# Nanobody substitutions against a Clostridium nuclease domain

The target is the Phage-Barnase-EndoU-ColicinE5/D-RelE like nuclease 3 domain-containing protein from Clostridium.

Target sequence: MLIKDYTEDQIKGLIKIIKDCVCDARYTISLDDNKIENLQFIEEYNINENKRIDILYNIEYTDFCYGLKNMKDGILKNDLYVFCPKRELYNIQGKKELIDIYLKFSIIRNECEEYKVIVSLHKRNKPITYIFRHGTQKLEKEG

Starting nanobody, numbered sequentially: QVQLVESGGGLVQPGRSLRLSCAASGYSISNYFMAWYRQAPGKQRELVASIILGEYIVYADSVKGRFTISRDNGKNTVYLQMNSLKPEDTAVYYCNVPGLGYWGQGTQVTVSS

A model of the two together, with the target as the first chain:
């Protein structure tokens, strides 16, 4: 189920939490349901730690798409948050490409009550909408 | 199932204070967005204050410095302390969570002499 009834200020606050976690190295890359797509993205664009930090630290509220209810083994978990920023990346042949990157965040607390971010990232492979972009289209490119 | 119950409203004179409560069940308040909204007659419902994942706090400009949002994790309750109340604060106050899908009855706050 998609959750869209966030305000701009709420998402700016969420982004602050995410960026603080990234800045403090309190994040990990998830290999859950999207393992193949994550690995293909990492390999295709040589996504090292510095590139991951750069992608995550520069998200803006206008990149926000929606929240997702998170159900695992019949148990309701914390909501997930989806952003889809556009980035210029170099592929393995050295060519520059403009890529929509699907980012799905899970935010949890560790044993010290500090936030930790778990993120899944890969190329966008489905149409997506942005709740804080006026006139946003389903797909940005024609091909 | 998430349930949110608002309480603490009343009739007060300008300049006085009230404390609203939002008691939650089915969710831990530290893992979600919790927000206070208000709706005056004939107006759209507006965000007043939000506490995001139990830590980050946002206020509407019209209430900054006068209203304080806080929490008690042990009671799974979020509070809105409303000081220096003005007639324009008169509204029904609601608490809500993104994705809940409904609004409660709210709690009426009336500020008049």

All structures and binding effects here are computed predictions, not measurements.

## CDR1 and CDR3 at the target's loops

Candidate 1 changes binder Y to M at position 32, F to Q at 33 and A to L at 35. Y32 hydrogen-bonds to the target's K77 backbone and lies against its D79, F33 contacts target Y6, Q10, L14 and Y81, and A35 grazes target Q10. How do these substitutions alter the interaction?

Result: The predicted interaction is greatly diminished, with no reliable pose. Losing aromatic packing may contribute, but the substitutions cannot be judged separately. The starting design remains the parent.

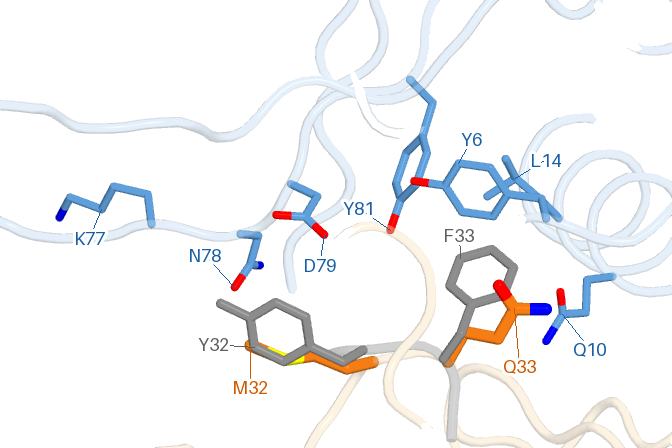
Substitutions at 32 and 33, overlaid on the parent's pose near target Y6, Q10 and K77, with old side chains gray, new ones orange and target residues blue. Here and below, any dashes link polar atoms that lie close in one sampled model; some don't hold up in repeat predictions, and the text doesn't count them.

Candidate 2 changes P to I at position 98, where the binder's proline rests against target D5 and Y6. Does this make the association less stable?

Result: No, the modelled association becomes more stable, and this is the new parent. I98 keeps the same partners. Binder S30, Y32 and S50 gain packing with target R109, N78 and Q10, respectively, while binder G99 loses its backbone hydrogen bond to target D5. Removing proline's constraint may let the binder settle differently.

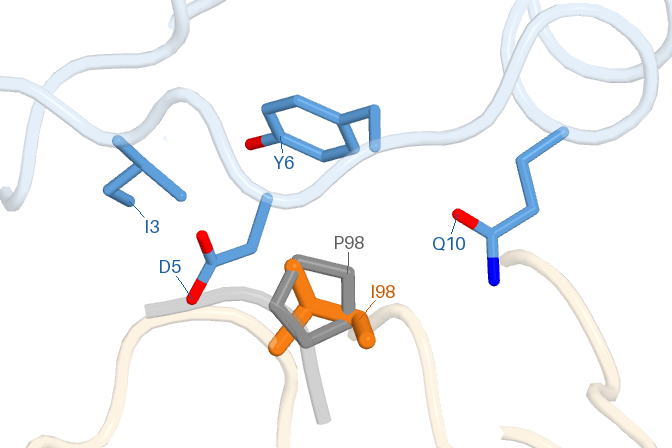
P to I at position 98, beside target D5, Y6 and Q10.

Candidate 3 changes N to P at position 31, Y to F at 56 and G to R at 99. On the target, the original residues respectively brush N78 and R109, contact G13, and skim M1, I3 and K69. Should we expect a boost in binding?

Result: No, expect a steep decline, with no dependable pose. Proline could distort CDR1, or arginine could crowd CDR3. The parent stays.

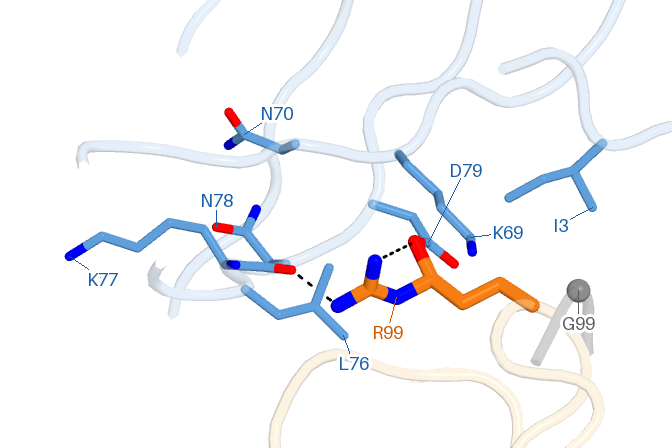
G to R at position 99, near target I3, K69 and D79.

## CDR2 and the aromatic contacts

Candidate 4 changes Y to L at position 56, in CDR2. The tyrosine lies against G13 in a target helix. Would this hurt binding?

Result: Yes, it is predicted to hurt badly, so the parent is kept. L56 still reaches target G13, but binder Y32 loses contact with target N78. Glycine leaves the helix surface open, and a flat ring probably covers it better than leucine does.

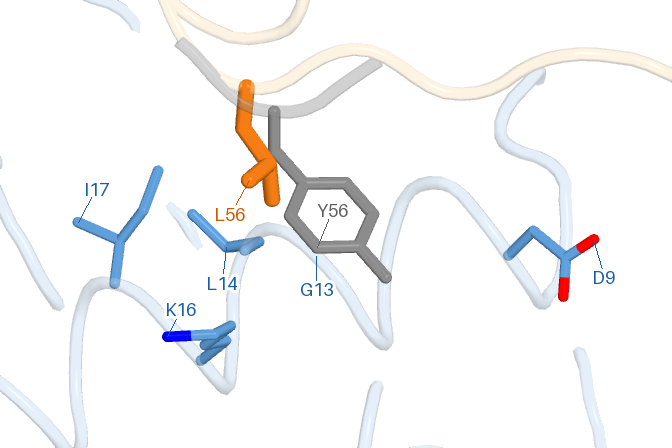
Y to L at position 56, facing target G13, K16 and I17.

Candidate 5 changes S to M at position 50, L to I at 53 and E to D at 55. Binder S50 hydrogen-bonds to target Q10. L53 nestles against target I17, I107 and Y115, with a backbone hydrogen bond to Y115, which binder E55 also touches. What happens to the interaction?

Result: It is sharply diminished in the prediction, and no trustworthy complex emerges. Methionine cannot replace serine's hydroxyl, and the other substitutions alter shape and reach, so any could be responsible. None is kept.

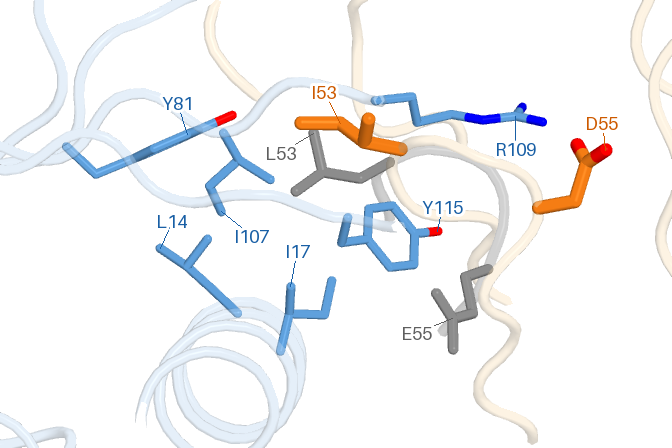
L to I at position 53 and E to D at 55, near target I17, I107, R109 and Y115.

Candidate 6 changes Y to F at position 32. This CDR1 tyrosine contacts target L76, N78 and D79 and hydrogen-bonds to the target's K77 backbone. Is the association less stable afterwards?

Result: No, predicted stability is about the same, and the parent stays. F32 loses the hydrogen bond but preserves the packing, suggesting that the hydroxyl adds little.

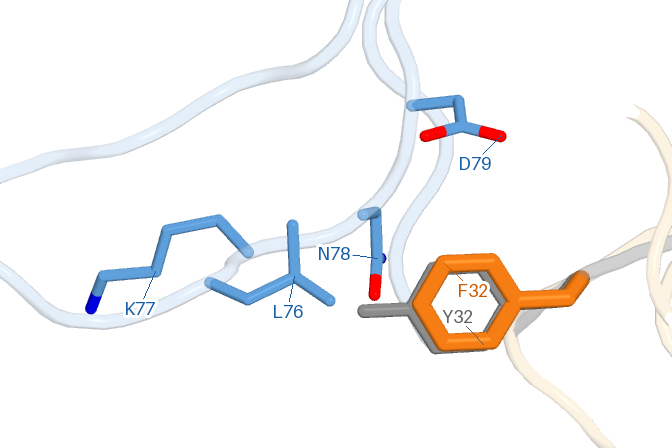
Y to F at position 32, beside target L76, K77, N78 and D79.

Candidate 7 changes only Y to F at position 56, over target G13. Is a boost in binding likely?

Result: No, expect essentially no change. F56 contacts target G13 and K16. Set beside the leucine result, this suggests that the ring is the useful feature. It also points to the substitutions at 31 or 99 in candidate 3. The parent retains Y56.

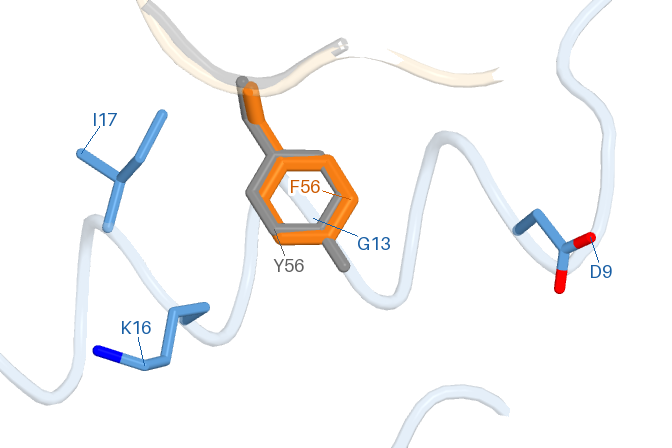
Y to F at position 56, near target G13 and K16.

## Around the target's Q10

Candidate 8 changes Y to F at position 32, F to P at 33 and I to F at 52. Binder Y32 meets the target's L76–D79 loop, F33 sits against target Y6, Q10, L14 and Y81, and I52 touches target Q10. Would these substitutions harm binding?

Result: Yes, severe harm is predicted, with no credible pose. Since F32 alone is tolerated, the ring removed at 33 or added at 52 is the likelier cause. The parent stands.

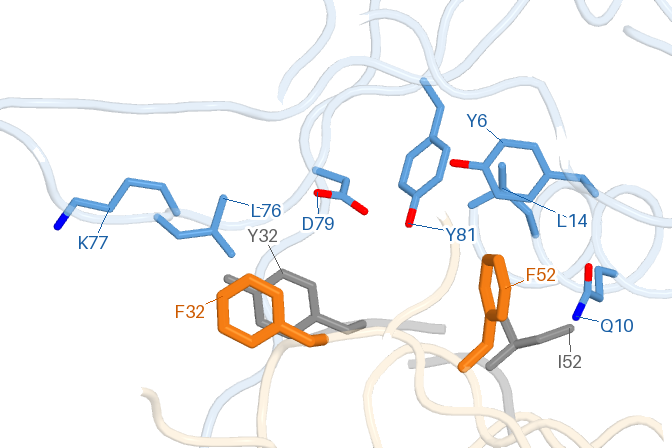
Y to F at position 32 and I to F at 52, with target Q10, K77 and D79.

Candidate 9 changes F to Y at position 33, I to L at 52 and I to F at 98. Binder F33 contacts target Y6, Q10, L14 and Y81, I52 meets target Q10, and I98 meets target D5 and Y6. How is the interaction affected?

Result: The computed interaction is much diminished, and the binder cannot be placed reliably. Extra bulk around target Y6 and Q10 may be responsible, though no substitution is isolated. The parent is unchanged.

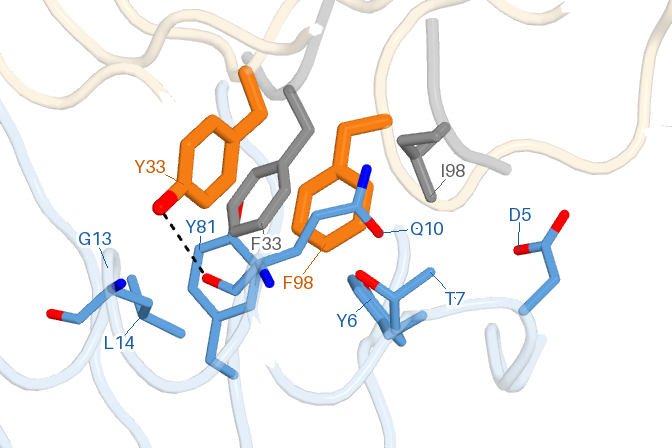
I to F at position 98 and F to Y at 33, around target D5, Y6 and Q10.

Candidate 10 changes S to T at position 50, G to L at 54 and L to R at 100. Binder S50 packs against and hydrogen-bonds to target Q10, while G54 and L100 only graze target Y115 and K69, respectively. Does the association become less stable?

Result: No, it is predicted to become more stable, and all three substitutions pass into the new parent. T50 preserves the Q10 contacts, and L54 merely brushes target R109 and Y115. R100 forms a salt bridge with target D79 and lies against target K69 despite their like charges. Binder Y27 gains contact with target L76, and binder I52 with target G13 and I17. The salt bridge plausibly helps, but the credit belongs to the set.

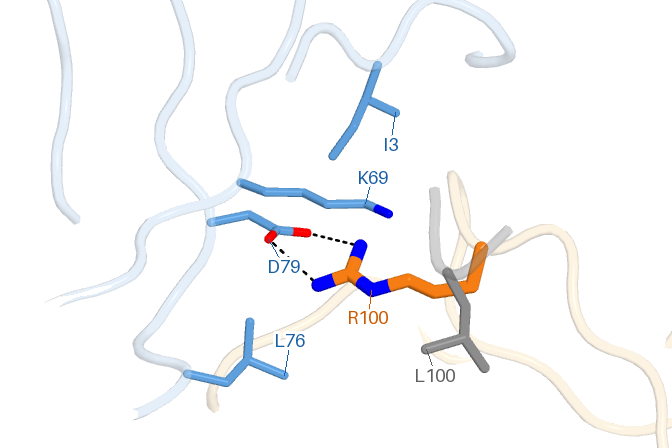
L to R at position 100, near target K69 and D79.

Candidate 11 changes I to L at position 98, where the binder's isoleucine now touches target D5, Y6 and Q10. Should this boost binding?

Result: No, expect a decline, so I98 stays. Leucine has the same partners, leaving the loss unexplained by contacts. Isoleucine's branch close to the backbone may suit this loop better.

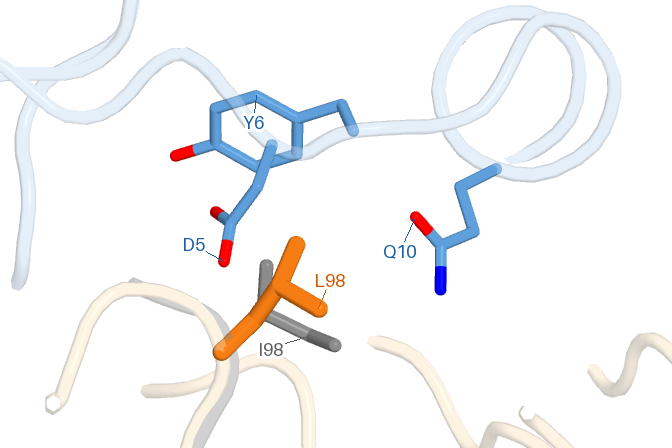
I to L at position 98, against target D5, Y6 and Q10.

## Side chains across the three loops

Candidate 12 changes Y to F at position 56 in the current parent, whose tyrosine covers target G13, K16 and I17. Would binding suffer?

Result: No, the prediction shows no real effect. F56 keeps all these contacts, again suggesting a dispensable hydroxyl. The parent is retained.

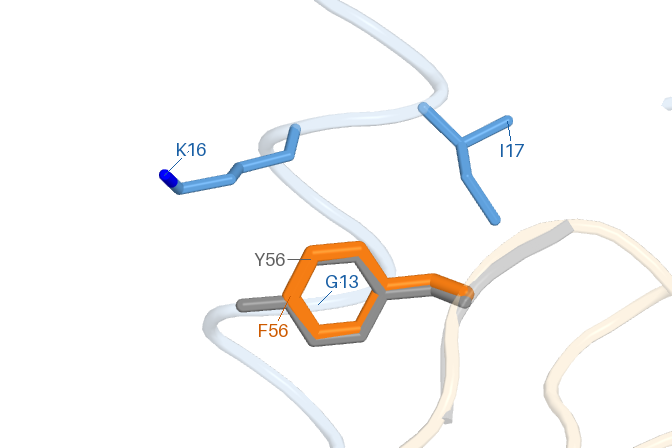
Y to F at position 56, over target G13, K16 and I17.

Candidate 13 changes L to A at position 53. The leucine packs among target I17, I107 and Y115, and its backbone hydrogen-bonds to Y115. How does this alter the interaction?

Result: The modelled interaction is drastically diminished, with no convincing pose, and L53 stays. Alanine can still offer a backbone hydrogen bond but is probably too short to fill this hydrophobic patch between helix and strands.

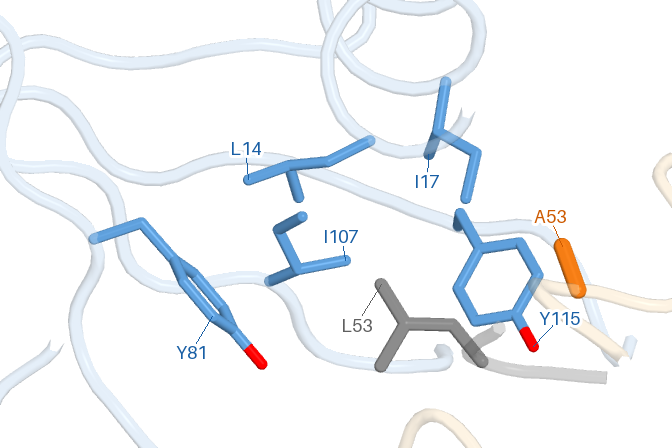
L to A at position 53, among target I17, I107 and Y115.

Candidate 14 changes Y to F at position 32, F to W at 33 and V to T at 58. Binder Y32 meets target K77, N78 and D79, F33 contacts target Y6, Q10, L14 and Y81, and V58 touches target D9. Is the association destabilized?

Result: Yes, predicted stability falls steeply and the pose is unresolved. Tryptophan may be too large, although the more polar T58 could also contribute. The parent stays.

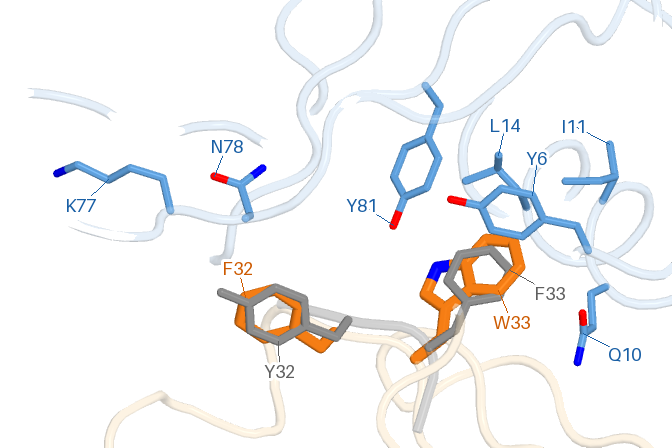
F to W at position 33 and Y to F at 32, near target Y6, Q10, L14 and K77.

Candidate 15 changes only F to P at position 33, the binder's contact with target Y6, Q10, L14 and Y81. Can we expect stronger binding?

Result: No, expect much weaker binding, with no reliable pose. Proline removes the aromatic ring and restricts the backbone, and either effect could disrupt this contact. F33 is kept.

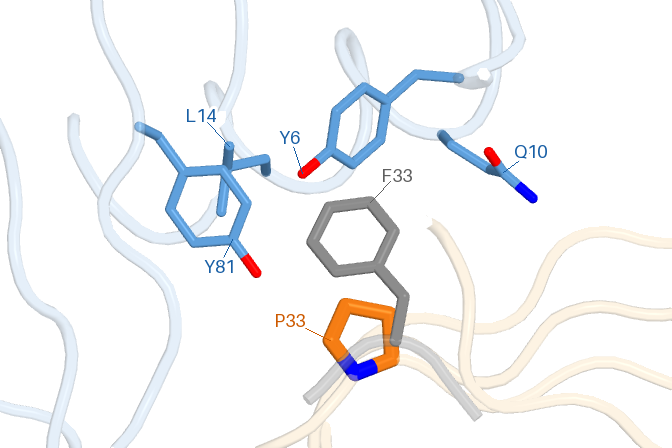
F to P at position 33, with target Y6, Q10, L14 and Y81.

Candidate 16 changes V to A at position 97, a CDR3 residue that only skims target D79. Would this hurt binding?

Result: No, little effect is predicted, and the parent stays. A97 has no persistent target contact. Binder G99 trades its backbone hydrogen bond with target D5 for one with target K69, and binder I98 loses contact with target Q10. The valine appears peripheral to the interface.

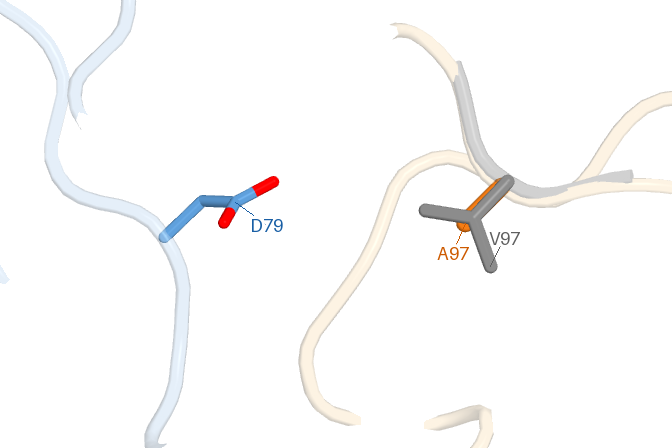
V to A at position 97, near target D79.

## What the target favors

The best design is candidate 10, combining I98 with T50, L54 and R100. It has a confidently modelled interface and is predicted to bind far better than the starting nanobody.

Final sequence: QVQLVESGGGLVQPGRSLRLSCAASGYSISNYFMAWYRQAPGKQRELVATIILLEYIVYADSVKGRFTISRDNGKNTVYLQMNSLKPEDTAVYYCNVIGRGYWGQGTQVTVSS

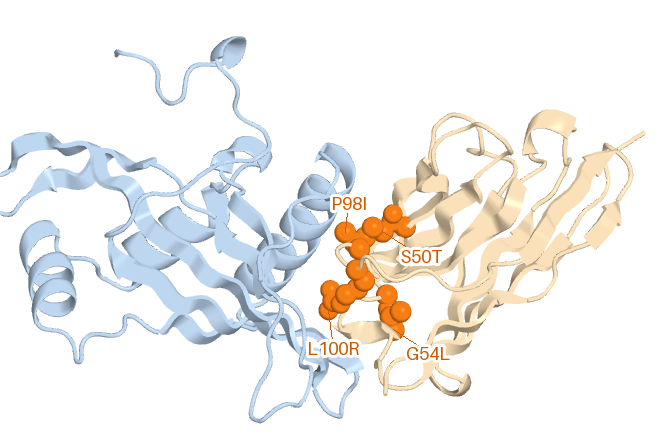
The final complex, with the target pale blue, the binder pale orange and side chains that differ from the start as orange spheres.

The predictions favor a binder anchored by well-fitted nonpolar side chains: F33 against target Y6, Q10, L14 and Y81, L53 against target I17, I107 and Y115, and an aromatic ring at 56 over target G13. Either Y or F serves at 56, as at 32 beside the target's K77 loop. At 98, near target D5 and Y6, isoleucine is preferred to proline or leucine.

The favored design also offers a small hydroxyl-bearing residue at 50 to target Q10, and pairs binder R100 with target D79 and binder E55 with target R109, though the value of each is not isolated.

The predictions argue against proline at 33, alanine at 53 and leucine at 56. Glutamine, tyrosine and tryptophan at 33 also warrant caution, although each appears only alongside other substitutions.